# Minibinder variants against a Bacillales HTH gntR-type domain-containing protein

Target sequence: MGLSIDKMNVNGTISSEIVRMIKDNLLNGTLKPGDKLPTEKELMEQIGVSRTPVREAVKTLEAIGVIQIKRGEGMFITNNVSHFTLNPLIFSLIMHSHDMEEMIKFRQHFEVLLMNMIITQKQTDIHPIEKVYQSQTERMQPELSPEELVEIDLEFHYAVLEATNNPFVIEIGKTIYEIIKPKMIHFKNSQNIERTLATHKYYLDLISGKHEFNSSTIVQHMIKNNEEMVNE

Starting binder sequence: LNVDVSKFTPKTIEKLKQVLRSFLREVRETLKMRGKISQKEFNQRLQKAVLIYRIEIHFVLEEFVAEQAAKEAAS

Predicted complex (target, then binder):
């Protein structure tokens, strides 16, 4: 670490500059997932700072999952991040209503990636997805509340996510659906049950190989289904 | 960090959206490399992308908190 903290501390605490230095070393490849970091004492000596900002930087990095502290072994850059958490990001997007259009667009692209992943996996068991779809055709009744209808709707999407067997994808997808859920509830009613089931049937047919994969066609289906949520 | 998301400014929201877009672009670019690089390098690229994303979100939120504290001190 060739930087003096005193010279580079222009926009925050010394702790924040230490976190930024870790980011820069990850970006340039000097640090890699799994690498052992210098000890807190070594960081103090190399950077020329007191223990307090070093400890605060370490606590921050551990809390956001960038490092792991292994008792008796030291501090390591996290090497197993197959589980992904979007919590800080998601709160910002939920709270802004005009940004819902951007989140809906993001969902469209994510679902294209999701369909491609399922189609290219040689051993995807789609029976759970088929079972959920069949159940929905019986359970989606006009008498149900919007909240009940959305919960049933989301069961299909969760079954598709689980079929990827990829914890990273599953976590992202669940987060996306939690963000858009209030908007889904706002627009869900008995009049769009048929459209919901038709969309789920289309996705099931895609993953079953009954339709050729075409990202433009998939996006067009999603735009058509989303017009109520955006234009109303 | 303790943040009240109802108080996010358009500036903070746009910064968070930019971080998310950049992260998802990196995931997509890494997915395109499947079969063209070793499995070890593929996994390392995804792991790096997640680590960078976490740090960038932290900095956006830290800036927001500092701006809110400065506003309260000025009032």
């Amino acid at each position: 670490m060739g930087l003096s903290i005193d010279k580079m501390n222009v926009n925050g605490t010394i702790s924040s500059e230490i976190v930024r230095m870790i980011k820069d070393n990850l970006l340039n490849g000097t640090l890699k997932p799994g690498d052992k970091l210098p000890t807190e004492k070594e960081l103090m000596e190399q950077i020329g700072v007191s223990r307090t900002p070093v400890r605060e930087a370490v606590k921050t990095l551990e809390a956001i999952g960038v490092i792991q502290i292994k008792r008796g072994e030291g501090m390591f850059i996290t090497n197993n991040v197959s589980h992904f958490t979007l919590n800080p990001l998601i709160f910002s997007l939920i709270m802004h209503s005009h940004d819902m259009e951007e989140m809906i667009k993001f969902r469209q692209h994510f679902e294209v990636l999701l369909m491609n992943m399922i189609i290219t996996q040689k051993q995807t068991d789609i029976h759970p997805i088929e079972k959920v779809y069949q159940s929905q055709t019986e359970r989606m009744q006009p008498e149900l509340s919007p909240e009940e209808l959305v919960e049933i709707d989301l069961e299909f999407h969760y079954a598709v996510l689980e079929a990827t067997n990829n914890p990273f994808v599953i976590e992202i997808g669940k987060t996306i659906y939690e963000i858009i859920k209030p908007k889904m509830i706002h627009f869900k009613n008995s009049q769009n049950i048929e459209r919901t089931l038709a969309t789920h049937k289309y996705y099931l047919d895609l993953i079953s190989g009954k339709h050729e994969f075409n990202s433009s066609t998939i996006v067009q289906h999603m735009i058509k289904n989303n017009e109520e949520m955006v234009n109303e | 960090l303790n943040v009240d998301v109802s108080k996010f400014t358009p500036k903070t929201i746009e910064k968070l959206k930019q971080v998310l877009r950049s992260f998802l672009r990196e995931v997509r670019e890494t997915l395109k490399m499947r079969g063209k690089i070793s499995q070890k390098e593929f996994n390392q690229r995804l792991q790096k992308a997640v680590l960078i994303y976490r740090i960038e979100i932290h900095f956006v939120l830290e800036e927001f908190v500092a701006e809110q504290a400065a506003k309260e001190a000025a009032s």

All structures and binding outcomes described here were computed, and none has been checked by experiment.

## R54L

Taken on its own, R54L appeared neutral for predicted binding and was not kept. Arg54, on the binder's second helix, had hydrogen-bonded to the backbone of target Gly65, whereas leucine rested against target Val66. The binder shifted, and its Gln47 lost a hydrogen bond to the backbone of target Asn79. The new nonpolar contact may have offset the polar losses.

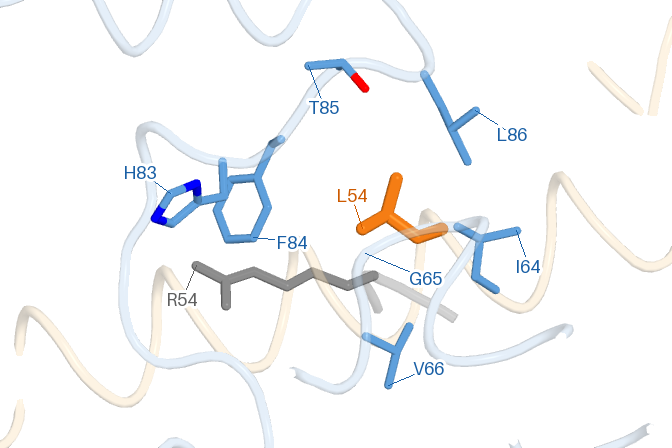
R54L near target Gly65 and Val66, with the old side chain in gray, the new one in orange and target residues in blue. Here and below, any dashes link polar atoms that lie close in one sampled model; the discussion ignores those that don't recur across predictions.

## Q44N, I52V and F59L

The predicted outcome of Q44N, I52V and F59L together was essentially no change, so the starting design stayed. Each shortened a side chain on the binder's second helix. Asn44 only grazed target Pro33, Val52 kept target Lys23 and Leu27 but lost Leu26, and Leu59 kept target Arg20 but lost Ser16 and Val19. New contacts, from binder Ile55 to target Leu61 and binder Glu56 to target Lys23, may have compensated.

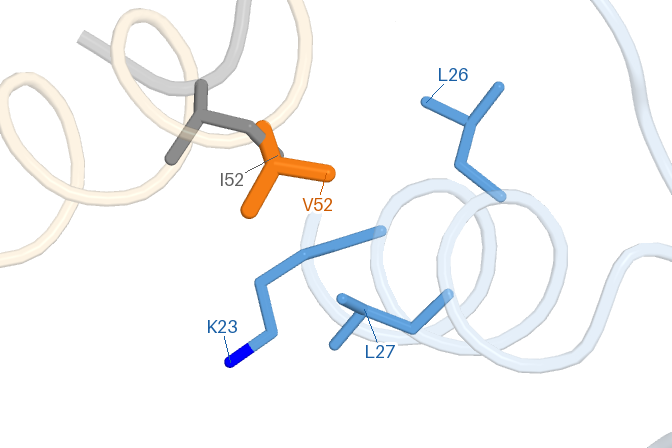
I52V beside target Lys23, Leu26 and Leu27.

## F59Y

With F59Y, binding was expected to be poorer. Binder Phe59 had lain against target Ser16, Val19 and Arg20. Tyrosine still met Val19 and Arg20 and hydrogen-bonded to the target backbone at Ser16 and Arg20, but binder Glu62 lost its bond to Ser16. The added hydroxyl apparently did not repay that disturbance.

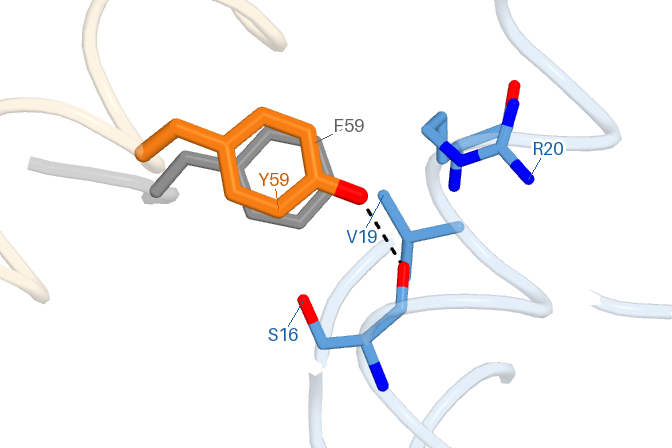
F59Y beside target Ser16, Val19 and Arg20.

## L51S

The computed verdict on L51S was that it destabilized binding. Leu51, on the binder's second helix, had reached target Leu26 and Val66, while serine reached only Val66. A small polar side chain probably covered this hydrophobic patch poorly. Binder Gln47 also gained contact with target Thr78 but lost its bond to the Asn79 backbone.

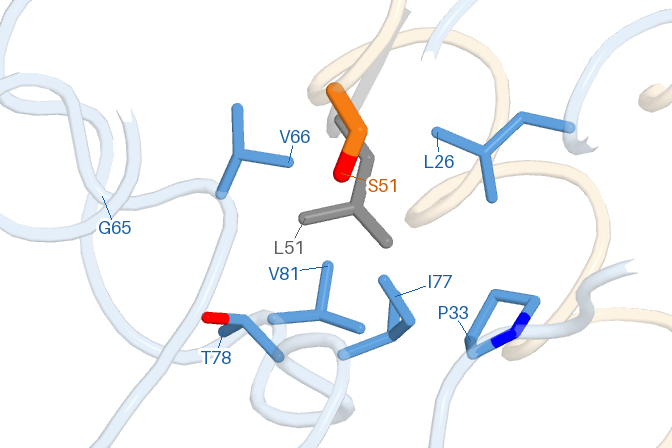
L51S with target Leu26, Val66 and their neighbors.

## V5L, L20M and V27M

Taken together, V5L, L20M and V27M appeared neutral for modelled binding and were not carried forward. On the binder's first helix, Leu20 had only brushed target Leu89, whereas methionine settled against target Pro88, Phe91 and Ser92. Binder Leu5, in a loop, just reached target Ile94, and binder position 27 had no stable contact before or after. The added contacts brought no evident benefit.

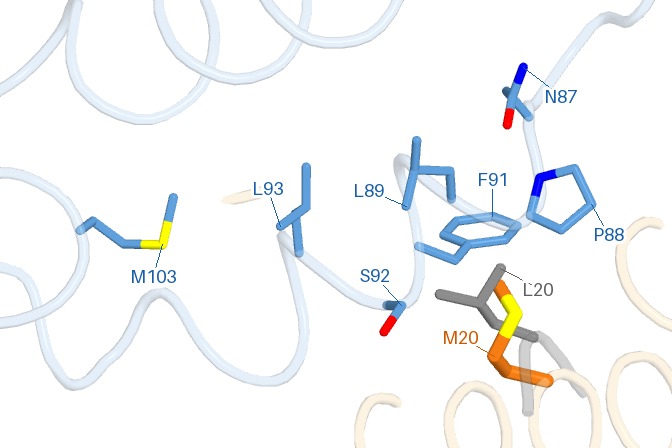
L20M near target Pro88, Leu89, Phe91 and Ser92.

## F59N

The outcome of F59N for predicted engagement of the target was a loss. Asparagine gave up the ring's contacts with target Ser16 and Arg20 and scarcely reached Val19. As with tyrosine, binder Glu62 lost its bond to target Ser16. Since leucine had been tolerated in a combined variant, the position seemed to prefer a fully nonpolar side chain.

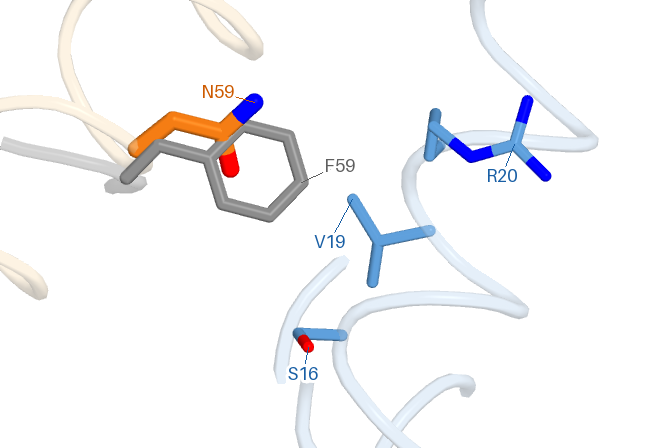
F59N beside target Ser16, Val19 and Arg20.

## I55R

With I55R, binding was predicted to be far poorer. Ile55, on the binder's second helix, had sat against target Lys23 and Val66. The variant could not be placed reliably on the target, so its contacts were unknown. A long, positively charged side chain may have been hard to accommodate beside a lysine and a valine.

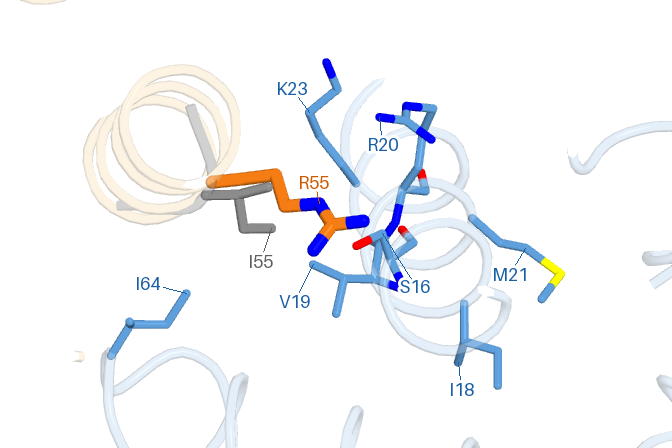
I55R laid onto the earlier design's pose, near target Val19, Arg20, Lys23 and Ile64.

## I55Y

I55Y was judged strongly destabilizing for modelled binding. This variant also lacked a dependable pose, leaving no new contacts to interpret. Because tyrosine is uncharged, excess bulk or polarity near target Lys23 and Val66 would explain both substitutions better than charge alone.

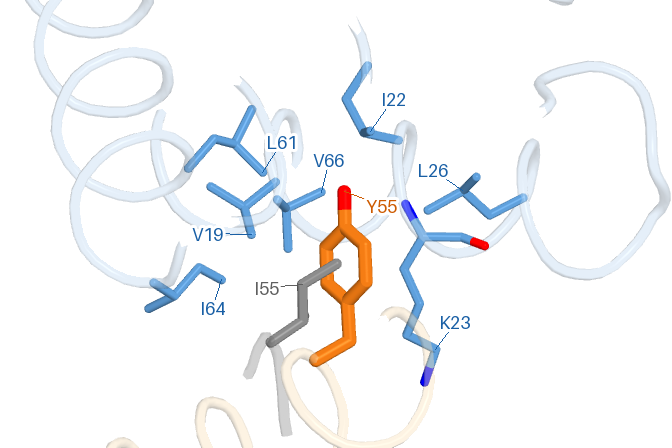
I55Y with target Lys23, Leu26, Ile64 and Val66.

## Y53F

Taken on its own, Y53F appeared to favor predicted binding strongly, and it became the best design so far. Tyr53, on the binder's second helix, had hardly met target Leu86, while phenylalanine nestled against Leu86 and Phe91. Removing the hydroxyl probably let the ring enter nonpolar surroundings without burying a polar group.

The binder also repositioned, bringing Arg21, Leu24 and Val27 of its first helix against target Glu102, Met103 and Ile172, respectively. Binder Gln47 lost its bond to the backbone of target Asn79.

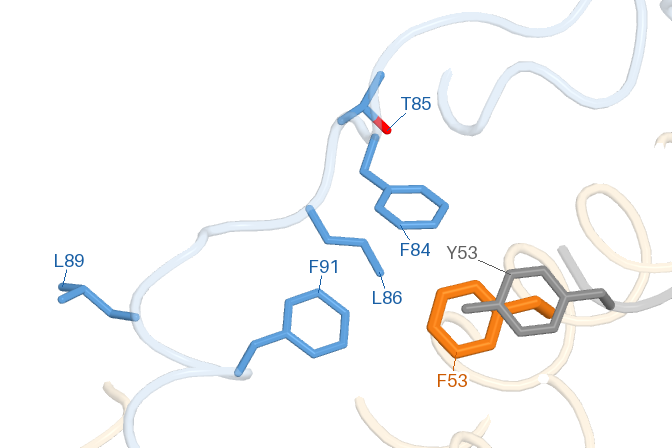
Y53F near target Leu86, Leu89 and Phe91.

## Q39D

The predicted outcome of adding Q39D to the Y53F design was no real change, and it was not kept. Gln39, on the binder's second helix, had only skimmed target Asn166, and aspartate made no lasting contact. This peripheral position seemed to contribute little either way.

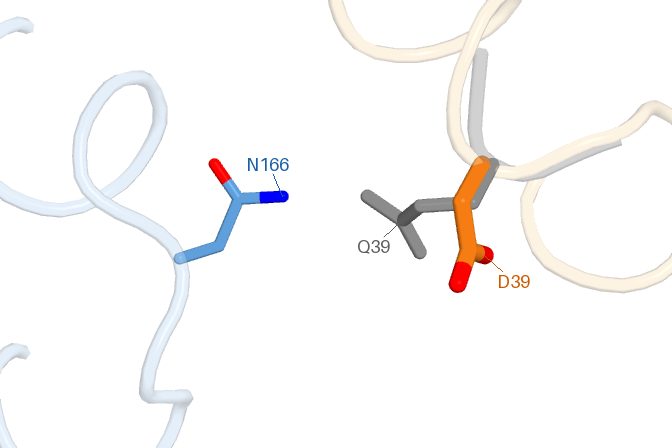
Q39D with target Asn166.

## R21A

With R21A, binding was expected to be much poorer. Binder Arg21 had formed a salt bridge with target Glu102, whereas alanine had no consistent partner. The pose moved, with binder Leu24 leaving target Met103 and Phe106, and binder Val27 leaving target Ile172. The charge pair probably helped hold the first helix in place.

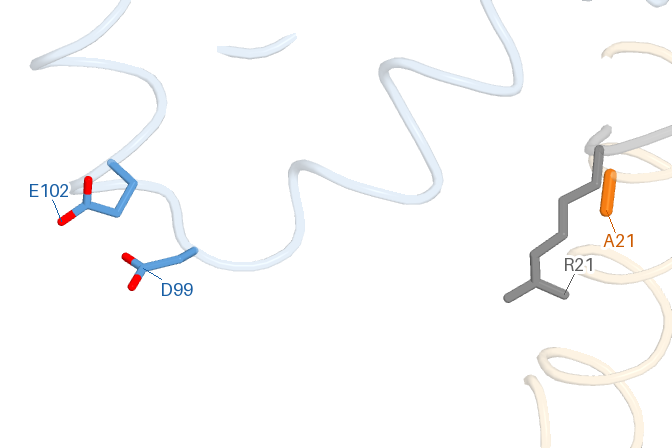
R21A near target Asp99 and Glu102.

## R54N

The computed verdict on R54N was that it stabilized binding, and it joined Y53F in the best design so far. Binder Arg54 had been hydrogen-bonded to the backbone of target Gly65 and His83. Asparagine bonded to the backbone of target Ile64, His83 and Thr85 and to the Thr85 side chain, and lay against Phe84 and Thr85. Its short amide, which can both donate and accept hydrogen bonds, seemed well matched to this exposed backbone. Binder Ile13, Leu16 and Leu20 also gained hydrophobic contacts, although binder Leu51 lost target Leu26.

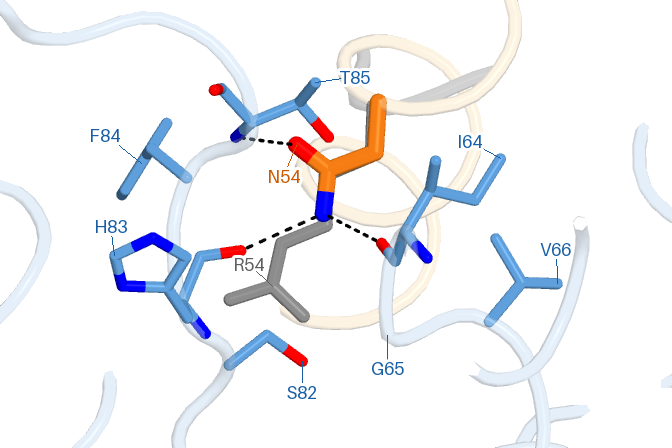
R54N among target Ile64, Gly65, His83, Phe84 and Thr85.

## K17Q

By itself, K17Q appeared to disfavor predicted binding strongly. Lys17, on the binder's first helix, had made a salt bridge with target Asp99, while neutral glutamine found no stable contact. The binder shifted, and its Val5, Ile13 and Leu16 came away from target Ile90, Ile94 and Leu86, respectively. The lysine may have anchored this end of the binder.

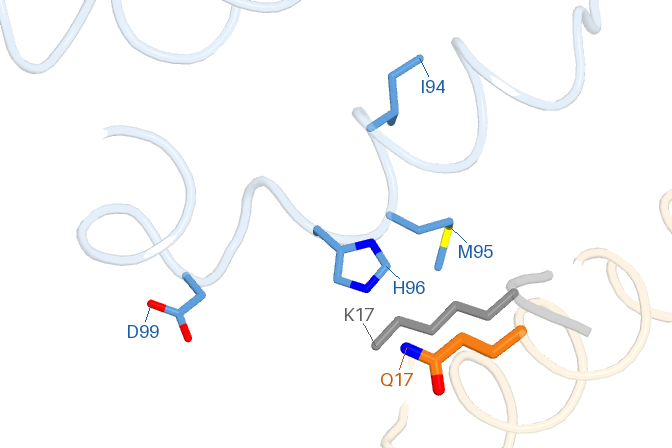
K17Q near target Ile94, Met95, His96 and Asp99.

## K17R

The outcome of K17R for modelled engagement was a large loss. Arginine kept the positive charge but not the salt bridge to target Asp99, lying instead against target Phe168 in an altered pose. Binder Val5, Ile13 and Leu16 lost the same contacts as with glutamine. Lysine's length and shape therefore seemed to matter, with charge alone insufficient.

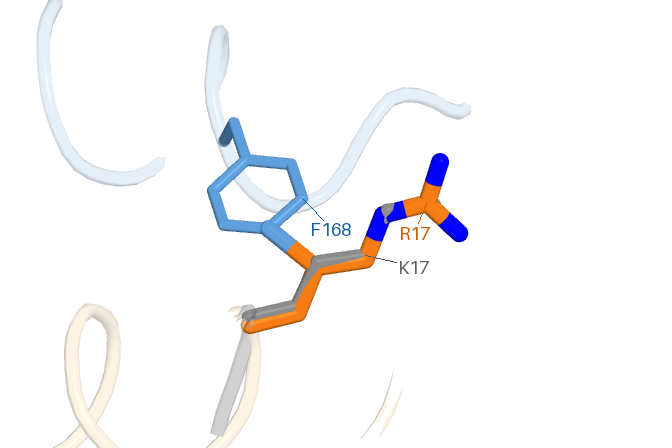
K17R beside target Phe168, with the old binder laid onto the new pose.

## V5P, Q47M and E56D

With V5P, Q47M and E56D together, binding was predicted to be better, and all three were carried forward. In the binder's loop, position 5 moved from target Ile90 to Leu93. On its second helix, Met47 kept target Pro33 and Phe168 and exchanged glutamine's hydrogen bonds for close contact with target Thr78, Asn79 and Asn80. Binder Asp56 preserved the salt bridge to target Lys23.

Elsewhere, binder Phe8 and Leu16 gained target Ile90, and binder Ile13 traded target Ile94 for His98. No substitution was tested alone, so none could be credited individually.

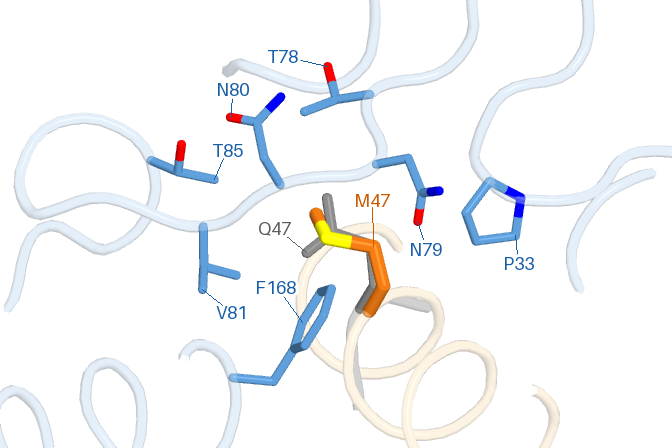
Q47M among target Pro33, Thr78, Asn79, Asn80 and Phe168.

## N54W

N54W was judged strongly destabilizing for predicted binding, and asparagine stayed. Binder Asn54 had bridged the backbones of target Ile64 and Thr85, whereas tryptophan leaned on target Leu86 and bonded to its backbone. Binder Phe8 and Leu16 lost target Ile90, and binder Ile13 lost target His98. The rigid indole was probably too bulky to preserve the surrounding fit.

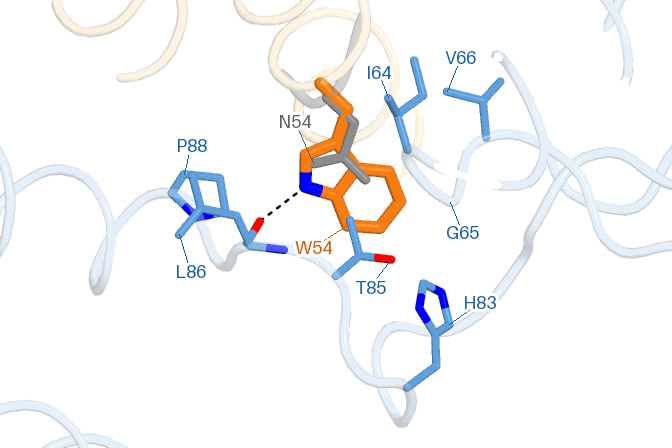
N54W near target Ile64, Thr85 and Leu86.

## Y53F, R54N, V5P, Q47M and E56D combined

The best design overall carried these five substitutions. It ranked far above the starting design, and its interface was predicted with confidence.

Its sequence: LNVDPSKFTPKTIEKLKQVLRSFLREVRETLKMRGKISQKEFNQRLMKAVLIFNIDIHFVLEEFVAEQAAKEAAS

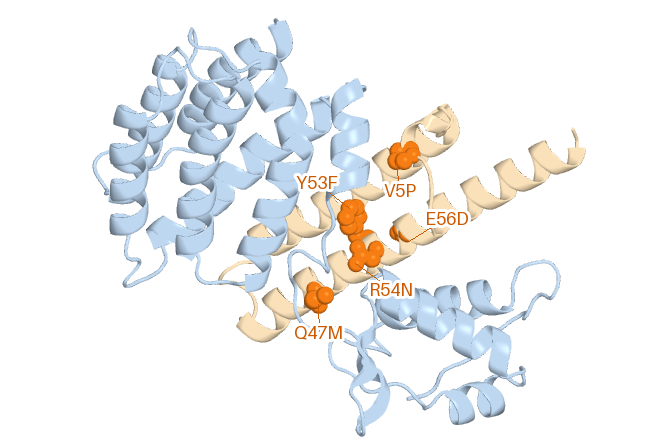
The whole final complex, with the target in pale blue, the binder in pale orange and side chains that differ from the start as orange spheres.

The predictions favored nonpolar side chains along the binder's second helix: Phe53 against target Leu86 and Phe91, Leu51 against target Leu26 and Val66, Ile55 against target Lys23 and Val66, and Phe59 against target Val19 and Arg20. In the final model, binder Leu16, Leu20 and Leu24 extended this hydrophobic surface onto the first helix.

They also favored specific polar partners. Binder position 54 did best with a compact amide bonded to the target backbone, position 21 with arginine paired to target Glu102, and position 17 with lysine near target Asp99, although in the final model that lysine bonded to the Asp99 backbone. Binder Pro5, Met47 and Asp56 were supported only as a set.

On the binder, the predictions disfavored a ring hydroxyl at 53 or 59, small polar residues at 51 or 59, arginine or tyrosine at 55, tryptophan at 54, truncation of Arg21, and replacement of Lys17 by glutamine or even arginine.